Side-chain replacements in a nanobody against HypA

The target was HypA, a nickel metallochaperone involved in hydrogenase maturation. The site covered a strand running from I78 to V85, a neighboring helix carrying F13, F17 and L18, the loop residue K21, and a tail containing D89, Q90 and K91. All structures and outcomes here are model predictions, with no experimental test behind them.

Target sequence: MHELTVVNNLLKFLQNFLKDKNIEKVIKINLRINPLSCLDEENLNFVFRSLAKENNLLKDAKISVKRGEDPLSREVIIENIEVEVRDGDQKD

Starting nanobody: QVKLQESGGGLVQPGGSLRLSCASSVPVSSLKGIGWYRQAPGKQRELVAGIYGNNILRYADSVKGRFTISRDDAKNTVFLQMNSLTTEDTAVYYCNAELRRGGDIDDYWGQGTQVTVSS

In silico complex, binder last:
């Protein structure tokens, strides 16, 4: 299952990233994929939801996929990650 | 030393849109973080949206879905697109940049730009 491998690798990356105490939850994960990739956004979200269901920071996150133009690029690149922080957070 | 210059504030009707710009005197990619805070009358300054670690986009709950932060590295500029504005969005909006200097993180602030949402 190619989507399963991709999602497992994504989850490992996110676990290290989510140690930031200011994150309330992940909203959206924006991926750029190789134009020749067979990855499917719907299948990625299905697998992600299944594997992340017990992680309160990740369970509501949505994967968004855009195809890149370079066929020689890596298959999956994390373009950016959108997170929610608490309203009224101050700089200290 | 980082200098920040905001622009794009103004008066807009409820439901309207504005786009704020923050020009940085240094490359945005060299900053630990850059983004927007706001302070409404009688309230404390609060985070609105920011870019940290070059690809972590942070949004306050009150603005998610309505505001979008972005950057243009060639122009050393960060933008805040503000849609579906309400009177609760009325505030002075400040650009803030974090720069790692040795073991310390230094903060830099712009002078602020007023956003007023009113009929």
């Amino acid at each position: 299952m190619h989507e399963l491998t991709v999602v497992n690798n994504l989850l490992k990356f996110l676990q290290n990233f989510l140690k930031d105490k200011n994150i309330e939850k992940v909203i959206k994960i924006n991926l750029r994929i190789n134009p020749l990739s067979c990855l499917d956004e719907e299948n990625l979200n299905f697998v992600f939801r299944s594997l992340a269901k017990e992680n309160n920071l990740l369970k509501d996150a949505k994967i968004s996929v855009k195809r890149g133009e370079d066929p020689l690029s890596r298959e999956v690149i994390i373009e950016n990650i959108e997170v929610e922080v608490r309203d009224g957070d101050q700089k200290d | 030393q980082v200098k920040l210059q905001e622009s794009g504030g103004g008066l807009v009707q409820p439901g309207g849109s504005l786009r704020l710009s923050c020009a940085s005197s240094v490359p945005v990619s060299s900053l630990k973080g850059i983004g927007w805070y706001r302070q409404a009358p009688g309230k404390q300054r609060e985070l609105v949206a920011g870019i940290y670690g070059n690809n972590i986009l942070r949004y306050a709950d009150s603005v998610k879905g309505r505001f979008t932060i972005s950057r243009d590295d060639a122009k050393n500029t960060v933008f805040l697109q503000m849609n579906s504005l309400t009177t609760e969005d009325t505030a002075v909006y400040y650009c803030n940049a974090e720069l790692r200097r040795g073991g310390d993180i230094d903060d830099y602030w712009g002078q602020g730009t007023q956003v007023t949402v009113s009929s």

Numbering runs sequentially along each chain and follows no antibody scheme. At the start, the binder's CDR2 lay alongside the target strand, with residues 55, 57 and 59 hydrogen bonding to it through the backbone. CDR3 and nearby framework residues surrounded target K91. Each candidate was built on the current lead and compared with it.

Candidate 1. G53D/N55I changed two CDR2 positions. Binder G53 had no stable contact, while N55 rested against target N80 and shared a backbone hydrogen bond with I81. Predicted binding was much stronger, and this became the current lead. D53 formed a salt bridge with target K21, and I55 kept the backbone bond while leaning on F17. Binder I56 also reached target L18, and binder R58 paired with target D89. An acid beside a lysine and a hydrocarbon beside an aromatic ring both plausibly helped, though their shares could not be separated.

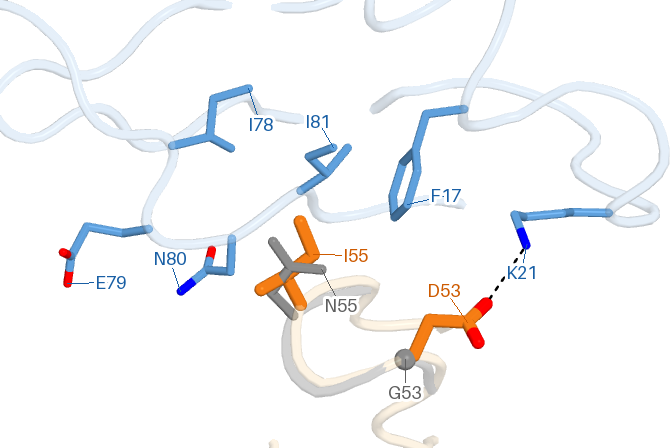
G53D/N55I near target F17, K21 and I81, with old side chains gray, new ones orange and target residues blue. Dashes in these pictures mark polar contacts in a single prediction; only those that persist from model to model count as bonds in the text.

Candidate 2. D53M/I56Y replaced the partner of target K21 and an isoleucine nestled among target F17, L18, K21 and V83. The pair was computed to be unfavorable. M53 found no lasting contact, and Y56 touched F17 and I81 but not L18, K21 or V83. Losing the salt bridge, fitting a large ring into that hollow, or both could have been responsible.

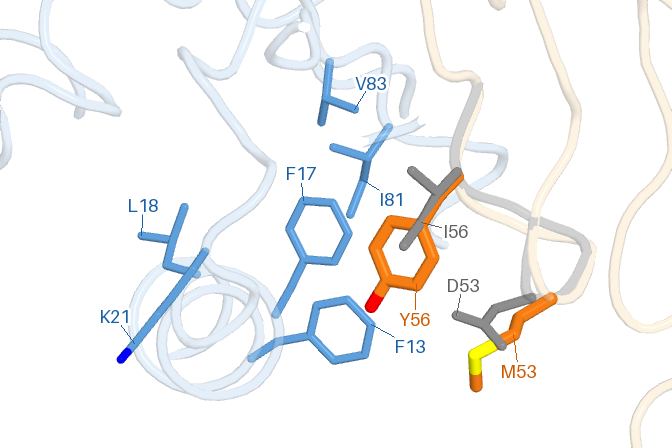
D53M/I56Y with target F17, L18, K21 and V83.

Candidate 3. In I55Y/Y59I, the old I55 had touched target F17, and Y59 had lain against E82 while its backbone bonded to V83 and V85. The calculation strongly disfavored the change. No reliable binding arrangement emerged, so there were no new contacts to explain the result.

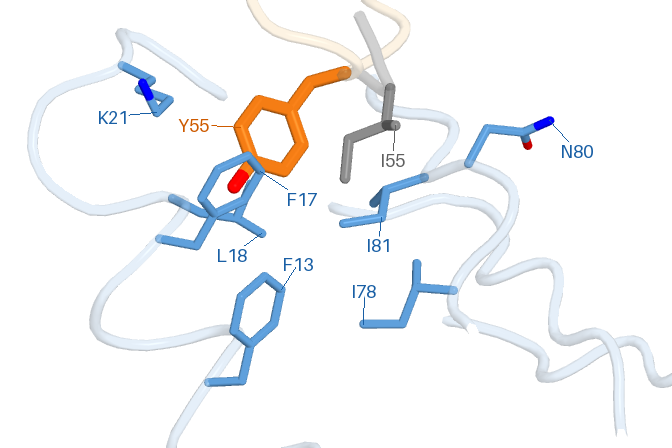
I55Y laid onto the earlier design's pose, near target F13, F17 and I81.

Candidate 4. L57K/D107Y altered a leucine lying across target N80 and E82, and a CDR3 aspartate salt-bridged to target K91. Predicted binding was reduced. K57 kept the leucine's contacts but made no salt bridge with E82. Y107 still touched K91, without the charge pairing, and binder E98 lost its close fit against that lysine. A less acidic setting for K91 was a likely cost.

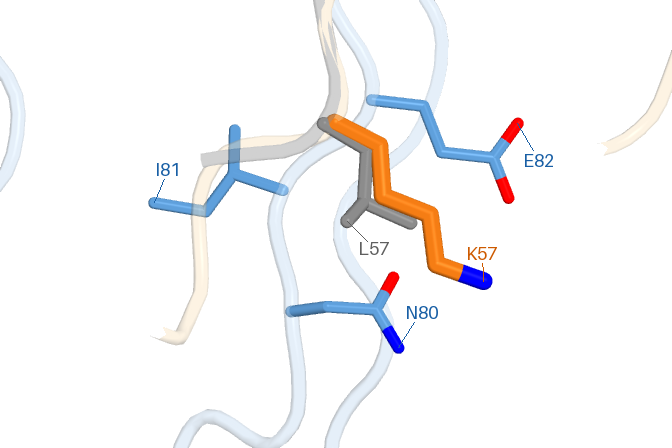
L57K beside target N80, I81 and E82.

Candidate 5. N96D/D107G involved two CDR3 partners of target K91, one hydrogen bonded to it and the other salt-bridged. This was predicted to be very harmful. Neither new residue held a contact, the pose shifted, and binder Q44 let go of target Q90. The acid at 96 evidently did not substitute for the one at 107, perhaps because placement mattered as much as charge.

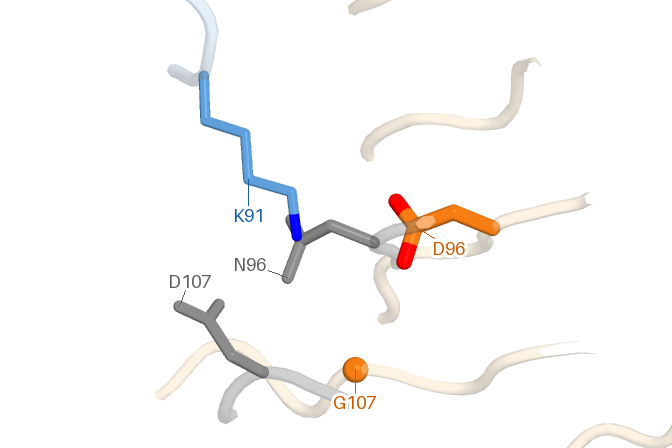
N96D/D107G around target K91.

Candidate 6. Y52E/I55N changed a tyrosine with no regular target contact and returned the isoleucine on target F17 to asparagine. Predicted binding was weaker. E52 found no partner, N55 went back to target N80, and binder I56 lost target L18. This suggested that I55 had contributed in candidate 1, although Y52E could have carried its own cost.

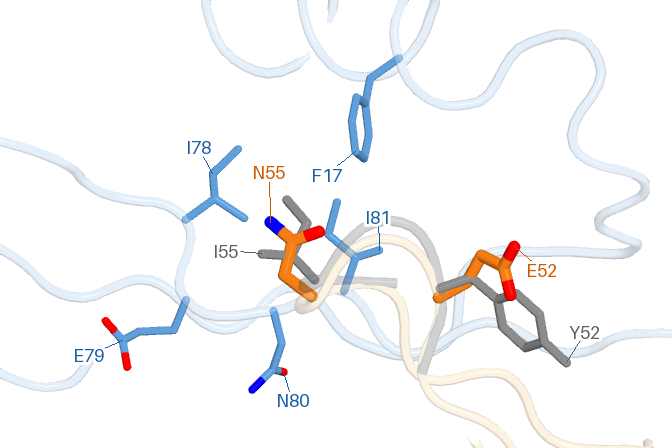
Y52E/I55N with target F17, N80 and I81.

Candidate 7. I55W/E98W put tryptophans in place of the residue touching target F17 and a glutamate paired with target K91. The calculation disfavored it. W55 spread over target F13, F17, I78, N80 and I81, while W98 touched K91 but could not form a salt bridge. Binder Y37 moved from target K91 to D89, and binder Q44 lost target Q90. Any benefit from the broader contact at 55 may have been outweighed by disruption at the tail.

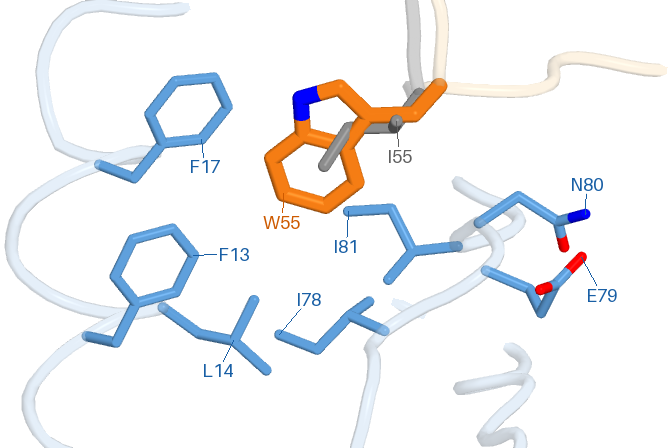
I55W among target F13, F17, I78 and I81.

Candidate 8. I56V/R58L shortened the isoleucine facing the target helix and replaced an arginine that covered target V83 and V85 and paired with D89. The outcome was computed to be unfavorable. V56 kept F17 and V83 but fell short of L18 and K21. L58 retained both valine contacts without the salt bridge. Each replacement gave something up, and either could have accounted for the decline.

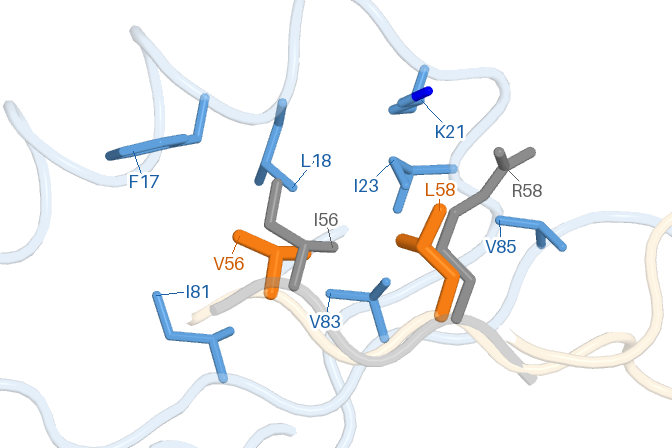
I56V/R58L with target F17, L18, K21, V83 and V85.

Candidate 9. L57T/D107Y revisited the leucine over target N80 and E82 and the aspartate paired with K91. Predicted binding fell below that of the current lead. T57 kept its backbone bonds but no longer reached E82, Y107 had no persistent contact, and binder Q44 lost target Q90. The shared D107Y made the missing charge a suspect both here and in candidate 4, though it was never tried alone.

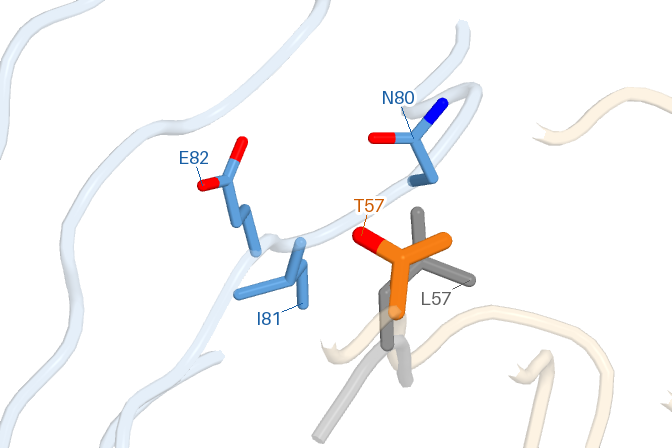
L57T next to target N80, I81 and E82.

Candidate 10. L57M/R58D changed the middle of the paired strand, where L57 met target N80 and E82, and R58 met V83, V85 and D89. Predicted binding was far weaker, and the complex could not be modelled with confidence. Repulsion between the new aspartate and target D89 was a chemical possibility, but no dependable structure supported it.

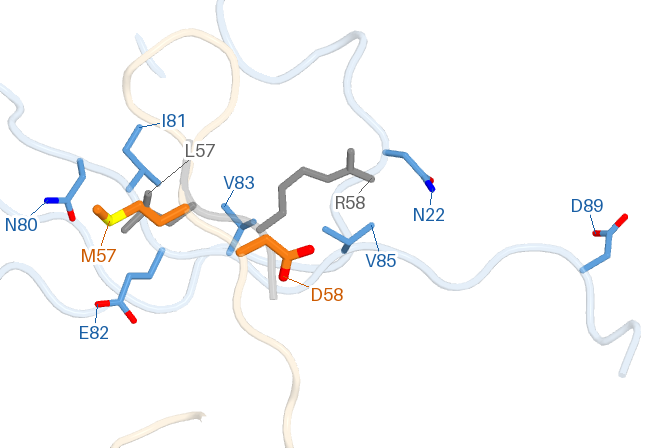
L57M/R58D near target N80, E82, V85 and D89.

Candidate 11. D53I/L57I put isoleucine in place of both the partner of target K21 and the leucine over N80 and E82. The pair was predicted to be highly harmful. I53 touched target F17 but lost the salt bridge, while I57 kept the leucine's contacts. The missing charge pair was the clearest change, suggesting that a nonpolar contact was a poor exchange for it.

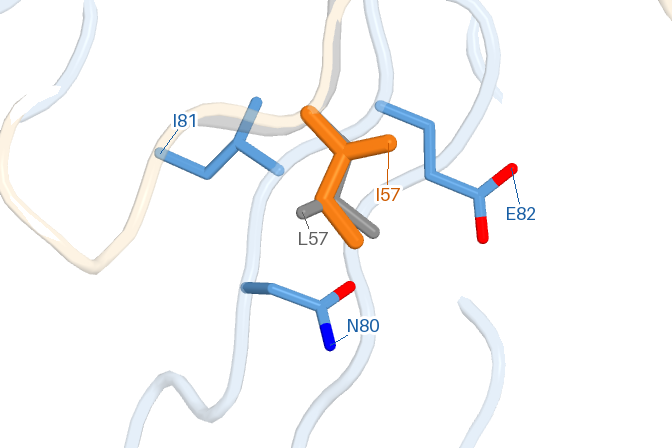
L57I alongside target N80, I81 and E82.

Candidate 12. L57I/N96Q combined the same strand replacement, over target N80 and E82, with a longer version of the amide hydrogen bonded to K91. Predicted binding was reduced. This time I57 lost E82, Q96 only grazed K91, and binder Q44 separated from target Q90. The longer amide may have suited the space around the lysine poorly, though I57 could also have contributed.

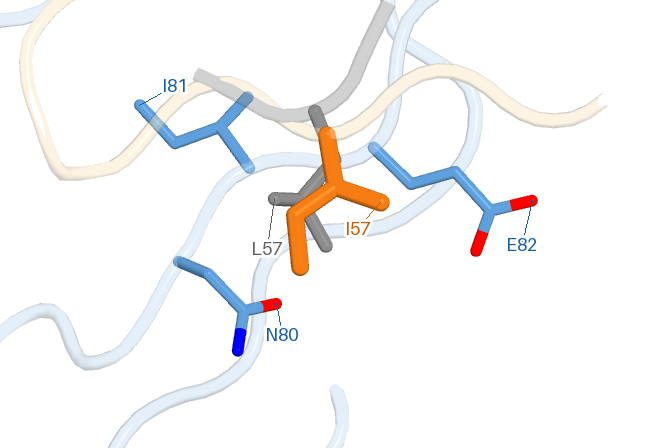
L57I against the target strand at N80, I81 and E82.

Candidate 13. I55A/L57R trimmed the side chain on target F17 and put a positive charge where leucine had met N80 and E82. The calculation disfavored this by a wide margin. Both positions kept their partners and backbone bonds, so the contacts did not explain the drop. Alanine would bury less of F17, and R57, like K57 earlier, made no salt bridge with E82.

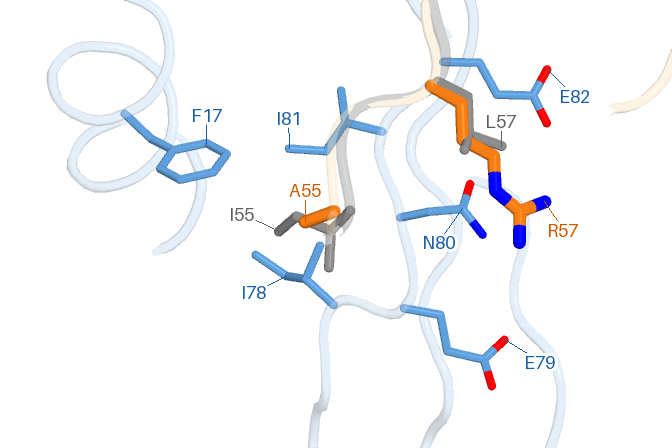
I55A/L57R with target F17, N80, I81 and E82.

Candidate 14. I55T/Y59R changed both ends of the strand pairing, where I55 touched target F17 and bonded to I81, and Y59 touched E82 and bonded to V83 and V85. It was computed to be strongly unfavorable. The nanobody adopted a different pose, with T55 against target F17, I78 and I81, and R59 against V85. Neither kept its backbone bonds, suggesting that these side chains had helped hold the strands together.

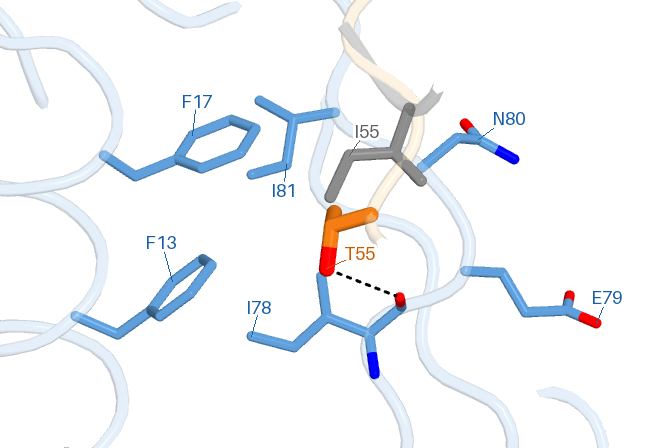
I55T near target F17, I78 and I81.

Candidate 15. I55V/R58I replaced the isoleucine on target F17 and the arginine spanning V83, V85 and D89. Predicted binding was weaker. V55 no longer reached F17, and I58 kept the valines but could not pair with D89. Binder D53 also lost its salt bridge with target K21, and binder I56 lost L18 and K21. CDR2 appeared to have loosened its hold on the helix.

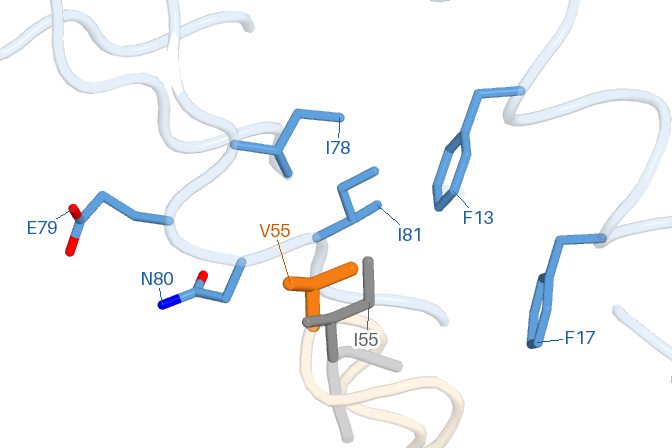
I55V with target F13, F17 and I81.

Candidate 16. V28I/I56L changed a CDR1 valine with no stable contact and the isoleucine among target F17, L18, K21 and V83. Predicted binding was improved, and this became the current lead. I28 stayed clear of the target, while L56 exchanged L18 for I81 and kept the rest. Binder D53 gained target F17 and binder I55 gained target E79, although contacts with target D87 and G88 disappeared. Leucine's later branch point probably fitted better between helix and strand, but an indirect effect of I28 remained possible.

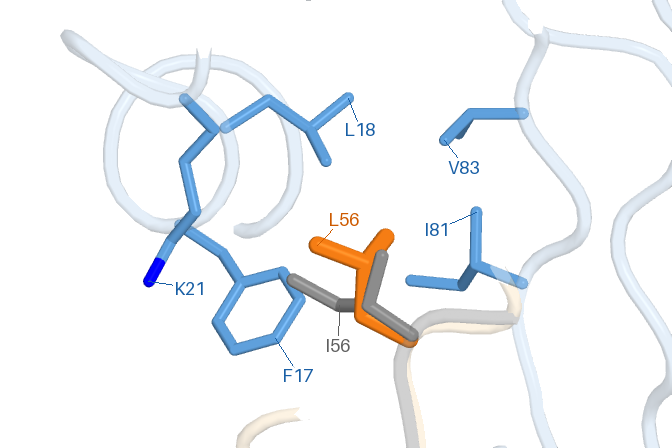
I56L among target F17, L18, K21, I81 and V83.

Candidate 17. K32P/I55K removed a CDR1 lysine close to the like-charged target K21 and replaced the isoleucine touching F17 and E79. Predicted binding was greatly reduced. P32 made no lasting contact, while K55 lay against target F13 and F17 and bonded to the backbone of I78. Binder L47 lost target V85 and its backbone bond to D89, and binder L56 lost target V83. A charge on the aromatic patch, or proline reshaping CDR1, may have outweighed any relief of repulsion.

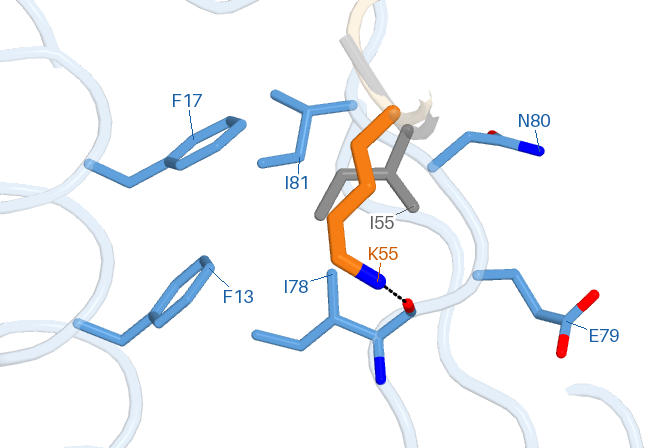
I55K beside target F13, F17 and I78.

Candidate 18. D53H/Y59T replaced the aspartate contacting target F17 and K21, and the tyrosine lying along E82, V83 and V85. The calculation strongly disfavored it and gave no trustworthy pose. Mostly neutral histidine would not be expected to preserve the salt bridge, but the effects of the two replacements could not be told apart.

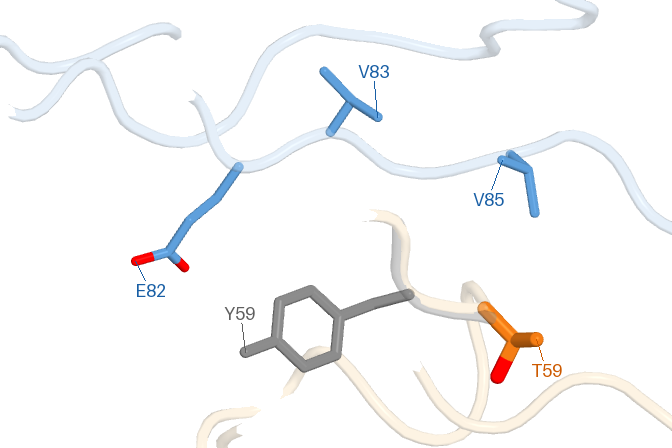
Y59T with target E82, V83 and V85.

Candidate 19. L57M/R58W again changed the leucine over target N80 and E82 and the arginine reaching V83, V85 and D89. It was predicted to be very harmful, and the nanobody's placement was too uncertain to read contacts from. Candidate 10 had shared both L57M and this uncertainty, so the methionine was as much a suspect as the loss of arginine.

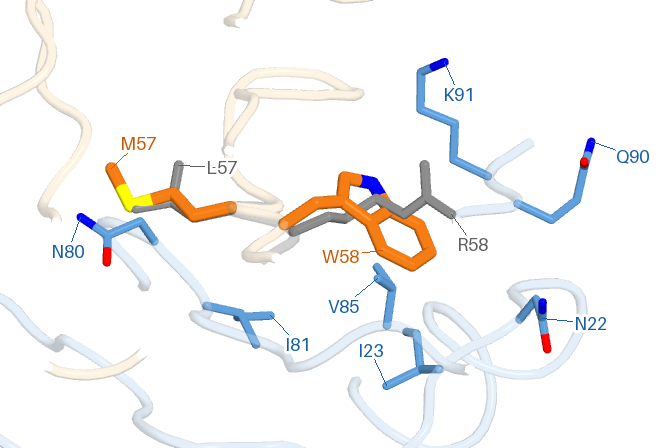
L57M/R58W near target N80, V85, Q90 and K91.

The best design overall was candidate 16, carrying V28I/G53D/N55I/I56L. Its predicted binding was much stronger than that of the starting nanobody, and its interface was modelled with confidence.

Final nanobody: QVKLQESGGGLVQPGGSLRLSCASSVPISSLKGIGWYRQAPGKQRELVAGIYDNILLRYADSVKGRFTISRDDAKNTVFLQMNSLTTEDTAVYYCNAELRRGGDIDDYWGQGTQVTVSS

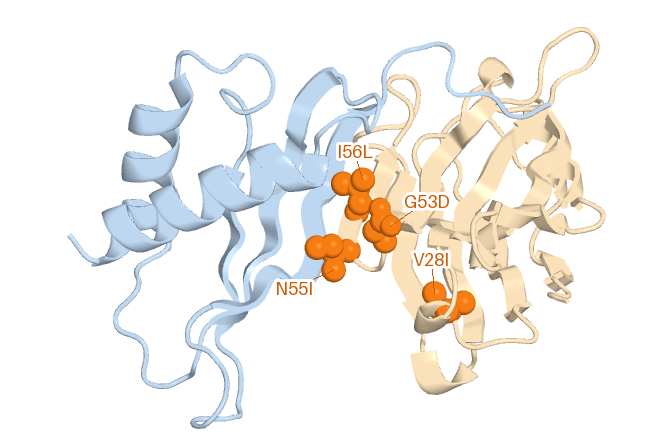
The whole final complex, with the target pale blue, the binder pale orange and side chains that differ from the start as orange spheres.

Because replacements always came in pairs, the preferences at single positions are inferences. For this target, the predictions favored a CDR2 that paired through its backbone with target I81, V83 and V85, keeping binder L57 and Y59 over N80 and E82. Toward the helix, they favored medium-sized aliphatic side chains, isoleucine at binder 55 and leucine at 56, against target F17.

Around that core, the predictions favored matched charges and polar partners: binder D53 for target K21, binder R58 for target D89, and binder E98 and D107, alongside N96, for target K91. The framework salt bridge from binder K64 to target E84 also remained, though it was never varied. What the calculations suggested avoiding was trading these salt bridges for nonpolar contact, placing aromatic or smaller residues at binder 55 and 56 or a charge at 55, and changing binder 57 or 59, even to a basic residue near target E82.